Student: The target is an AraC family transcriptional regulator from a Synechococcus strain: MDDLGRTIFSSRSSISQSCREQVGIGPMALLKQIRLQQVHHALRHREKRQLLACDTVQEVANHFGFHSRNHFARDYRNLFGEAPRQTLARSAA

The starting nanobody, numbered sequentially along its chain, is: QVQLVESGGGLVQAEGSLRLSCLVSGDTIDNYSLGWYRQAPGKQREFVARISSTGNTLYADSVRGRFTISKDNSKKTLYLQMGSLQPEDTAVYYCRLSGWSSYWGQGTQVTVSS

Tutor: All structures and binding effects here are predicted by computation, not measured.

Student: True or false: with p.Ser98Asn and p.Trp100Tyr, the binder is predicted to bind less well than the starting design.

Tutor: True, it is predicted to bind less well. In CDR3, Ser98 only grazes the target, but Trp100 lies against target Gln58, Ala61, His67, Ser68, Arg69 and Phe72. The variant has no reliable pose. Tyrosine's smaller ring may cover that patch poorly, though either swap could be responsible.

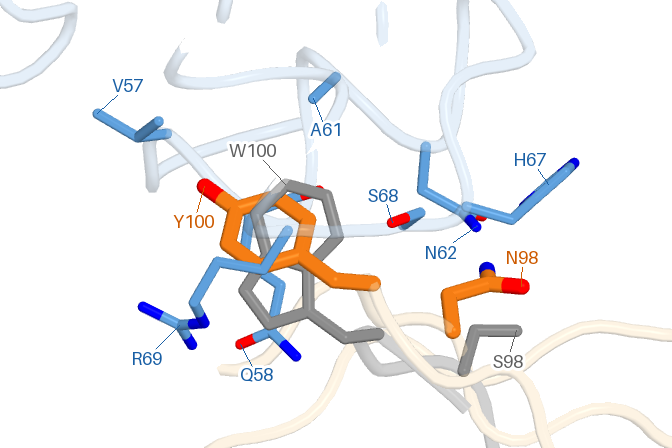
The swaps p.Trp100Tyr and p.Ser98Asn, with old side chains gray, new ones orange, and target residues including Gln58, His67 and Arg69 blue. In every panel, a dashed line is a polar contact in that particular model; a bond that most other predictions lack is treated as absent in the text.

Student: Can you say whether the modelled binder attaches better after p.Asn56Asp and p.Gly99His?

Tutor: No, it is expected to attach less well. In CDR2, Asn56 touches target Ala53 and hydrogen-bonds to target Asp55, which another aspartate might repel. Histidine may also crowd CDR3 where Gly99 skims target Gln58 and Asn62. Without a trustworthy pose, both ideas remain guesses.

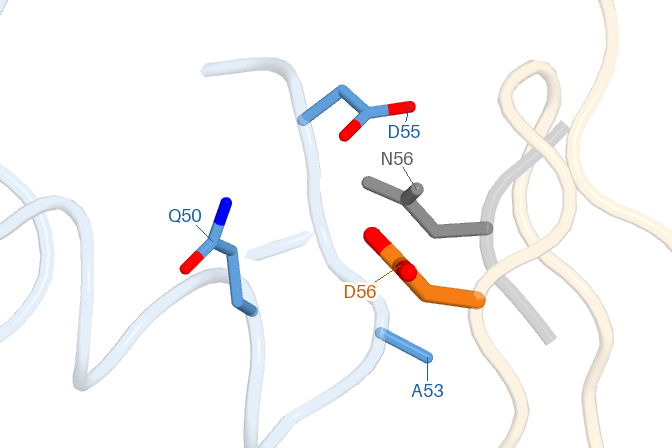
The swap p.Asn56Asp beside target Gln50, Ala53 and Asp55.

Student: Does the p.Ser52Arg variant gain or lose predicted affinity?

Tutor: It loses predicted affinity. The small hydroxyl of Ser52, in CDR2, hydrogen-bonds to target Asp55, and with arginine the binder cannot be placed confidently. A positive charge might seem suited to an aspartate, so the likely problem is room for the long side chain.

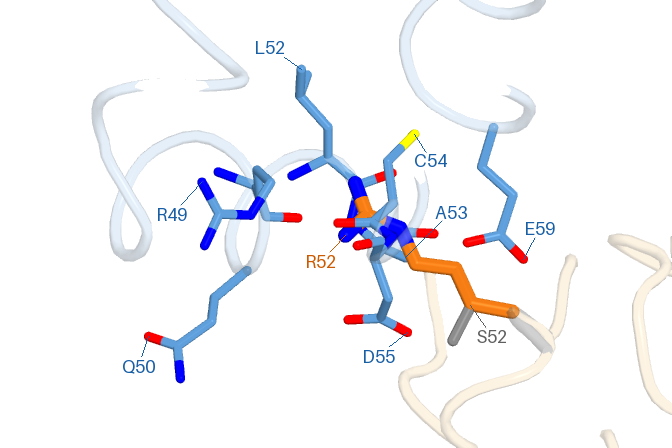
The swap p.Ser52Arg, laid onto the earlier pose, near target Cys54, Asp55 and Glu59.

Student: Could p.Ser52Pro with p.Ser53Ala give a tighter hold?

Tutor: No, a looser hold is predicted, with no dependable pose. Binder Ser52 bonds to target Asp55, while binder Ser53 bonds to target Glu59 through both backbone and side chain. The swaps remove the hydroxyls serving those acids, and proline may also distort the loop.

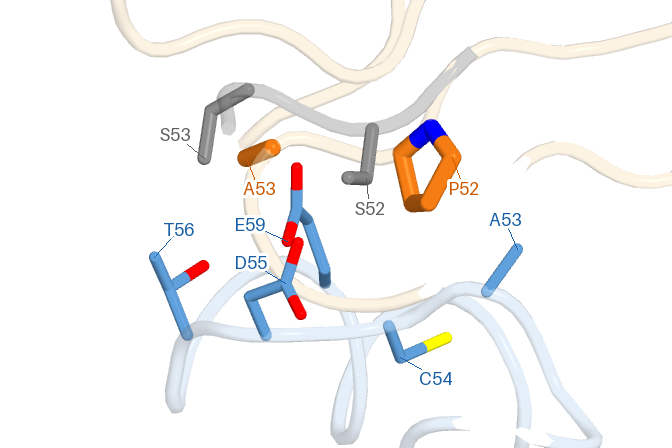
The swaps p.Ser52Pro and p.Ser53Ala, overlaid on the earlier pose, by target Asp55 and Glu59.

Student: True or false: p.Thr54Arg weakens predicted binding relative to the starting design.

Tutor: False; predicted binding improves, and this becomes the current lead. Thr54, in CDR2, touches target Asp55 and hydrogen-bonds to it. Arg54 still rests there but bonds through its backbone, and its positive charge plausibly complements the acid, although no salt bridge appears. Meanwhile, a backbone bond to target Gln58 shifts from binder Trp100 to Gly99.

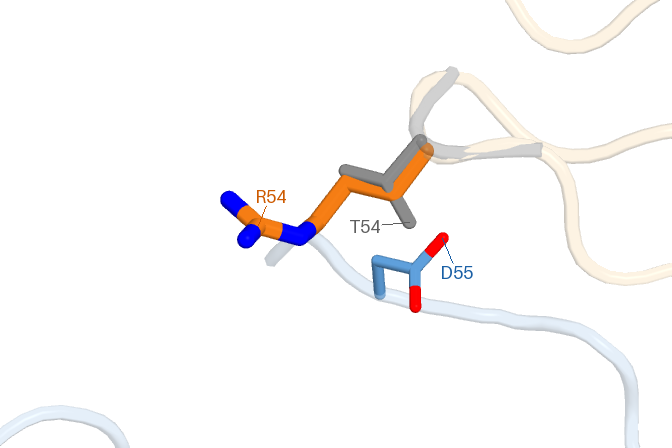
The swap p.Thr54Arg next to target Asp55.

Student: After p.Ser33Asn and p.Ser53Asp, does the binder attach better than the current lead?

Tutor: No, its computed attachment is far weaker. Ser33 in CDR1 leans on target Glu59, and binder Ser53 hydrogen-bonds to that same acid. No convincing pose emerges. Asp53 would put like charges together and Asn33 adds bulk, but their effects cannot be separated.

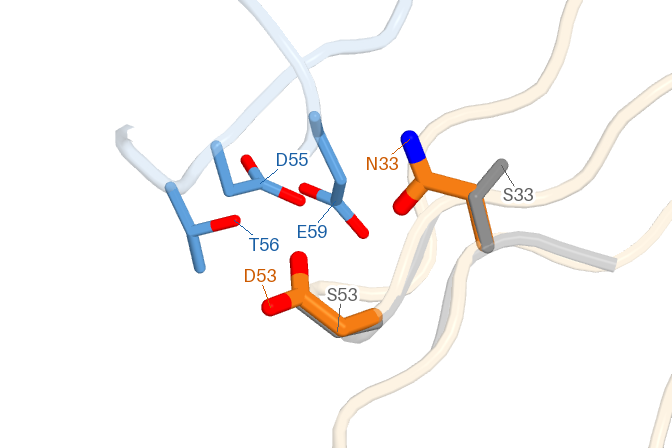
The swaps p.Ser33Asn and p.Ser53Asp, laid onto the earlier pose, near target Asp55, Thr56 and Glu59.

Student: Explain whether the variant with p.Arg50Tyr and p.Ser98Leu gains or loses affinity.

Tutor: It loses a great deal of predicted affinity, and its placement is uncertain. Arg50 in CDR2 hydrogen-bonds to the backbone of target Leu52, a link tyrosine may be unable to reproduce. Binder Leu98 would also bring a greasy group near the target's polar Gln58 and Asn62.

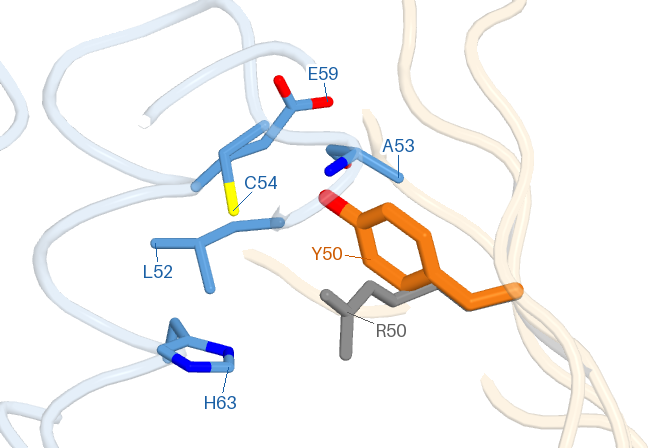
The swap p.Arg50Tyr, overlaid on the earlier pose, near target Leu52, Ala53 and Glu59.

Student: Could p.Ser98Glu and p.Ser101Arg tighten the hold?

Tutor: No, the predicted hold stays similar, so neither is kept. Where binder Ser98 only brushes the target, Glu98 makes a backbone hydrogen bond to target Gln58, but binder Gly99 loses its own, perhaps an even trade. Binder position 101 finds no stable contact with either side chain.

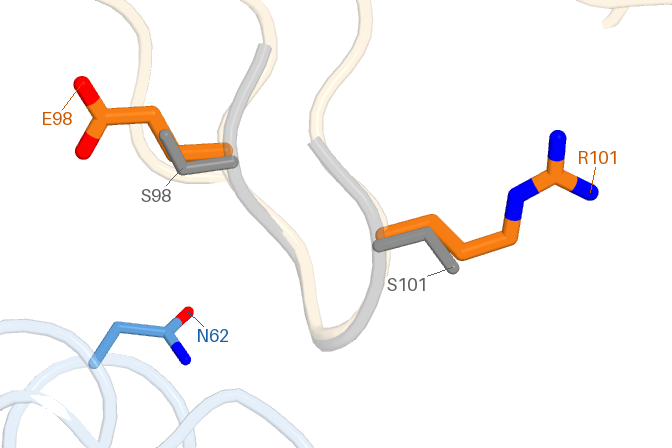
The swaps p.Ser98Glu and p.Ser101Arg with target Asn62.

Student: True or false: with p.Ser52Ala and p.Leu58Tyr, predicted binding falls below the current lead's.

Tutor: True, it is predicted to fall far below. Alanine lacks the hydroxyl that binder Ser52 offers target Asp55. Binder Leu58 lies at the fringe of target Leu51, Leu52 and Ala53, where tyrosine might fit awkwardly. The pose is unresolved, so neither explanation is confirmed.

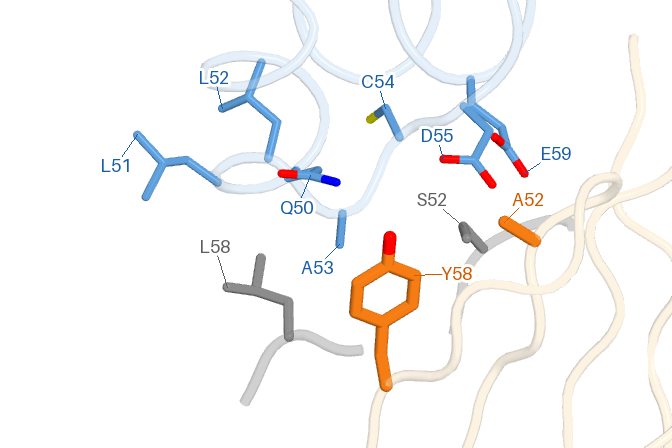
The swaps p.Ser52Ala and p.Leu58Tyr near target Leu51, Leu52, Ala53 and Asp55.

Student: Can you say whether attachment improves after p.Ser52Gly and p.Trp100Asn?

Tutor: No, modelled attachment is much poorer, with no credible pose. Glycine gives up the side chain that bonds to target Asp55, and small, polar asparagine replaces the broad ring against target His67, Arg69, Phe72 and their neighbours. CDR2 and CDR3 may both lose their footing.

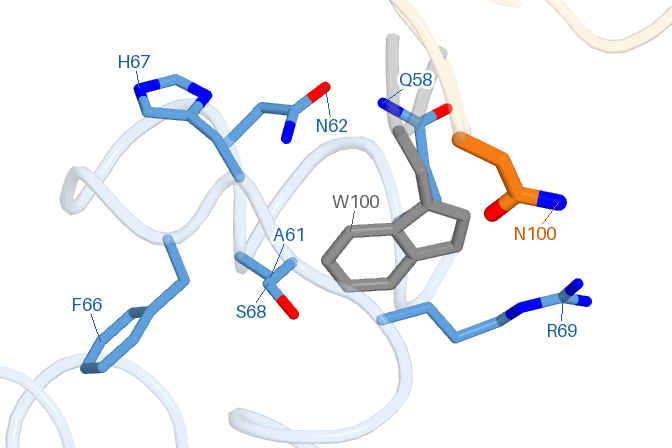
The swap p.Trp100Asn, laid onto the earlier pose, by target Gln58, Ala61, His67 and Arg69.

Student: Is affinity gained or lost with p.Ser52Gly and p.Arg54Ser?

Tutor: Predicted affinity drops sharply. Binder Ser52 and Arg54 both engage target Asp55, and the variant has no well-defined position on the target. Removing the hydroxyl at 52 and the positive charge at 54 probably undermines that site, though the share of each is unknown.

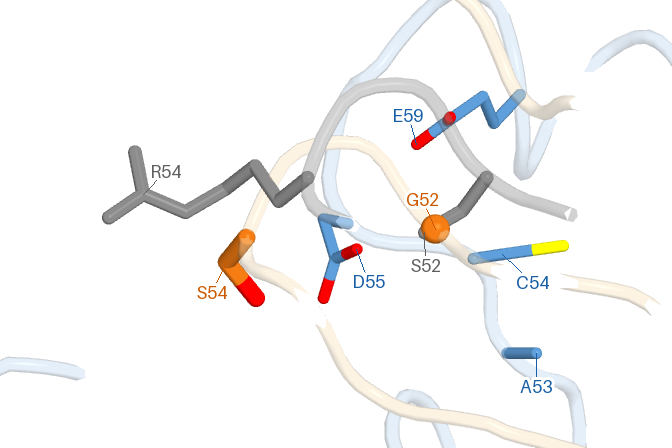
The swaps p.Ser52Gly and p.Arg54Ser around target Asp55 and Glu59.

Student: Could p.Asn56Arg give the binder a firmer grip?

Tutor: No, the expected grip is about the same, and the current lead stays. Like Asn56, binder Arg56 touches target Ala53. It also reaches target Gln50 and replaces the hydrogen bond to target Asp55 with a salt bridge. The cost of ordering and dehydrating a long side chain may cancel those additions.

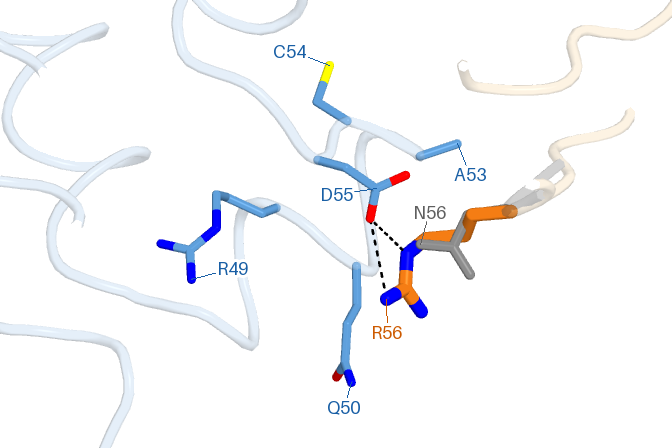
The swap p.Asn56Arg beside target Gln50, Ala53 and Asp55.

Student: True or false: p.Gly99Ala with p.Ser102Leu makes predicted binding weaker.

Tutor: False; it is predicted to be stronger, and both swaps join the current lead. In CDR3, Ser102 has no lasting contact, whereas Leu102 settles against target His67. Binder Ala99 loses glycine's backbone bond to target Gln58, but the backbone of binder Trp100 gains bonds to target Asn62 and His67. Added nonpolar contact and a stiffer loop could each contribute.

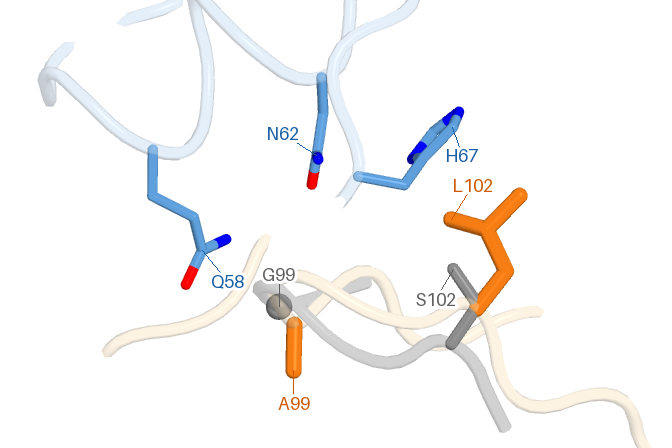
The swaps p.Gly99Ala and p.Ser102Leu with target Gln58, Asn62 and His67.

Student: Does the binder attach better after p.Ser53Leu and p.Asn56Asp?

Tutor: No, it is predicted to attach far less well, and no pose is secure. Leucine cannot reproduce the side-chain bond from binder Ser53 to target Glu59. Aspartate replaces the asparagine that bonds to target Asp55, potentially setting acid against acid. Both variants with Asp56 fare poorly, but neither tests it alone.

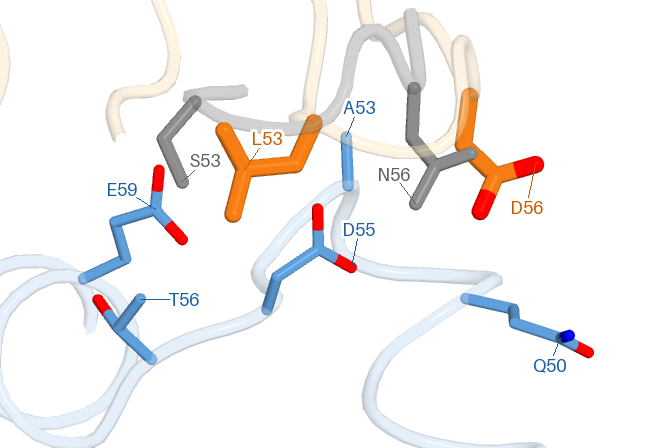
The swaps p.Ser53Leu and p.Asn56Asp, overlaid on the earlier pose, near target Asp55 and Glu59.

Student: Explain whether p.Asn56Ser with p.Ser98Asp raises or lowers affinity.

Tutor: The pair raises computed affinity and is carried forward. Binder Ser56 keeps the contact with target Ala53 but drops the bond to target Asp55. Binder Asp98 retains a backbone bond to target Gln58 that Ser98 makes by this stage. Elsewhere, binder Ser33 goes from touching target Glu59 to hydrogen-bonding with it, and binder Arg50 adds a bond to the backbone of target Ala53. The benefit may come from a subtle reseating of the loops.

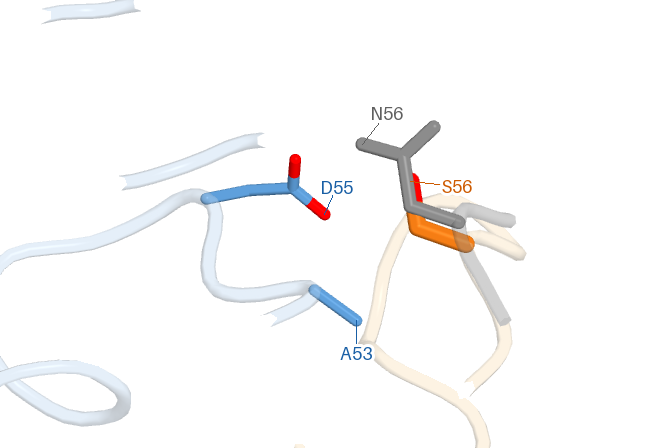
The swap p.Asn56Ser beside target Ala53 and Asp55.

Student: Could p.Asn31Ser and p.Ser101Arg give a tighter hold?

Tutor: Yes, the predicted hold is tighter, making this the current lead. Both before and after, CDR1 position 31 merely grazes target Gln58, and CDR3 position 101 hardly reaches target His67. These contacts do not explain the gain.

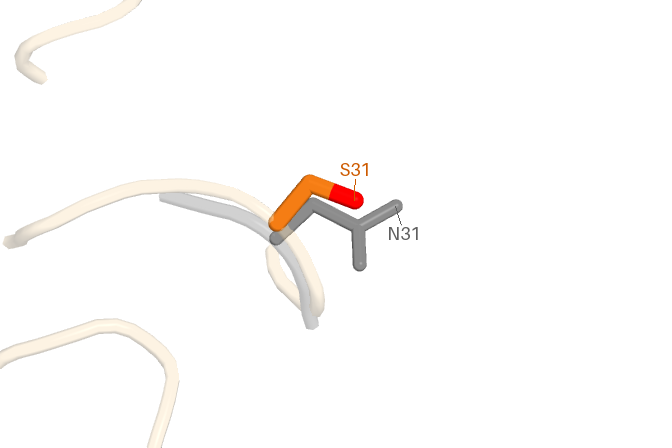
The swap p.Asn31Ser, with no target residue close enough to be drawn.

Student: True or false: with p.Ser52Phe and p.Ala99Thr, the binder no longer matches the current lead's predicted binding.

Tutor: True, predicted binding is far weaker, and neither swap is kept. Phenylalanine is bulky and cannot supply binder Ser52's hydrogen bond to target Asp55. Branched threonine might crowd the spot where binder Ala99 skims target Gln58 and Asn62. The pose is too uncertain to tell.

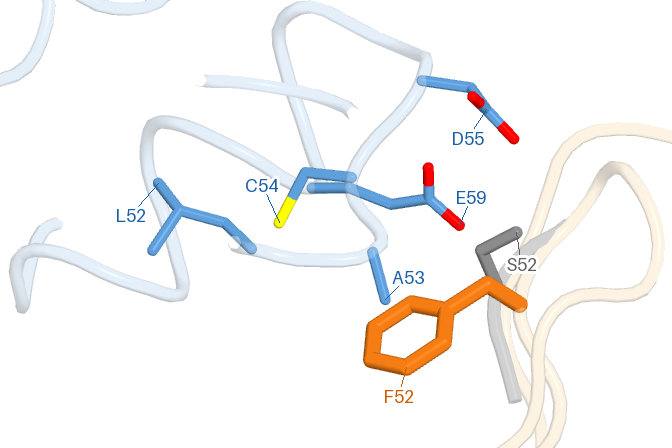
The swap p.Ser52Phe, laid onto the earlier pose, near target Cys54, Asp55 and Glu59.

Student: Which design comes out best overall?

Tutor: The one carrying p.Asn31Ser, p.Thr54Arg, p.Asn56Ser, p.Ser98Asp, p.Gly99Ala, p.Ser101Arg and p.Ser102Leu. It has a confidently modelled interface and is predicted to bind far better than the start: QVQLVESGGGLVQAEGSLRLSCLVSGDTIDSYSLGWYRQAPGKQREFVARISSRGSTLYADSVRGRFTISKDNSKKTLYLQMGSLQPEDTAVYYCRLDAWRLYWGQGTQVTVSS

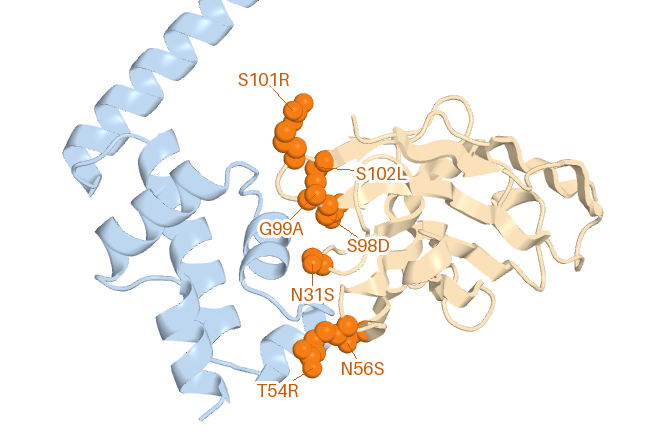
The whole final complex, with the target pale blue, the binder pale orange and side chains that differ from the start as orange spheres.

Student: What does this target want from a binder?

Tutor: The predictions favor small hydrogen-bond donors facing its acids: binder Ser52 for target Asp55, and binder Ser33 and Ser53 for target Glu59. Around them, binder Arg54 lies against target Asp55, binder Arg50 bonds to the backbone of target Leu52 and Ala53, and a small serine suffices at binder position 56.

In CDR3, they favor a large aromatic, Trp100, spread over target Gln58, Ala61, Phe66 through Arg69, and Phe72, with the binder's nonpolar Leu102 against target His67. Binder Tyr32 and the backbone of binder Asp98 also engage target Gln58.

They argue against replacing binder Ser52, since every variant that does so fares worse. Less certainly, because those swaps come in pairs, they disfavor replacing binder Arg50 or Ser53, shrinking Trp100, or putting an acid at 56. Positive charge has to be placed with care: arginine improves predicted binding at binder position 54, changes little at 56 and weakens it at 52.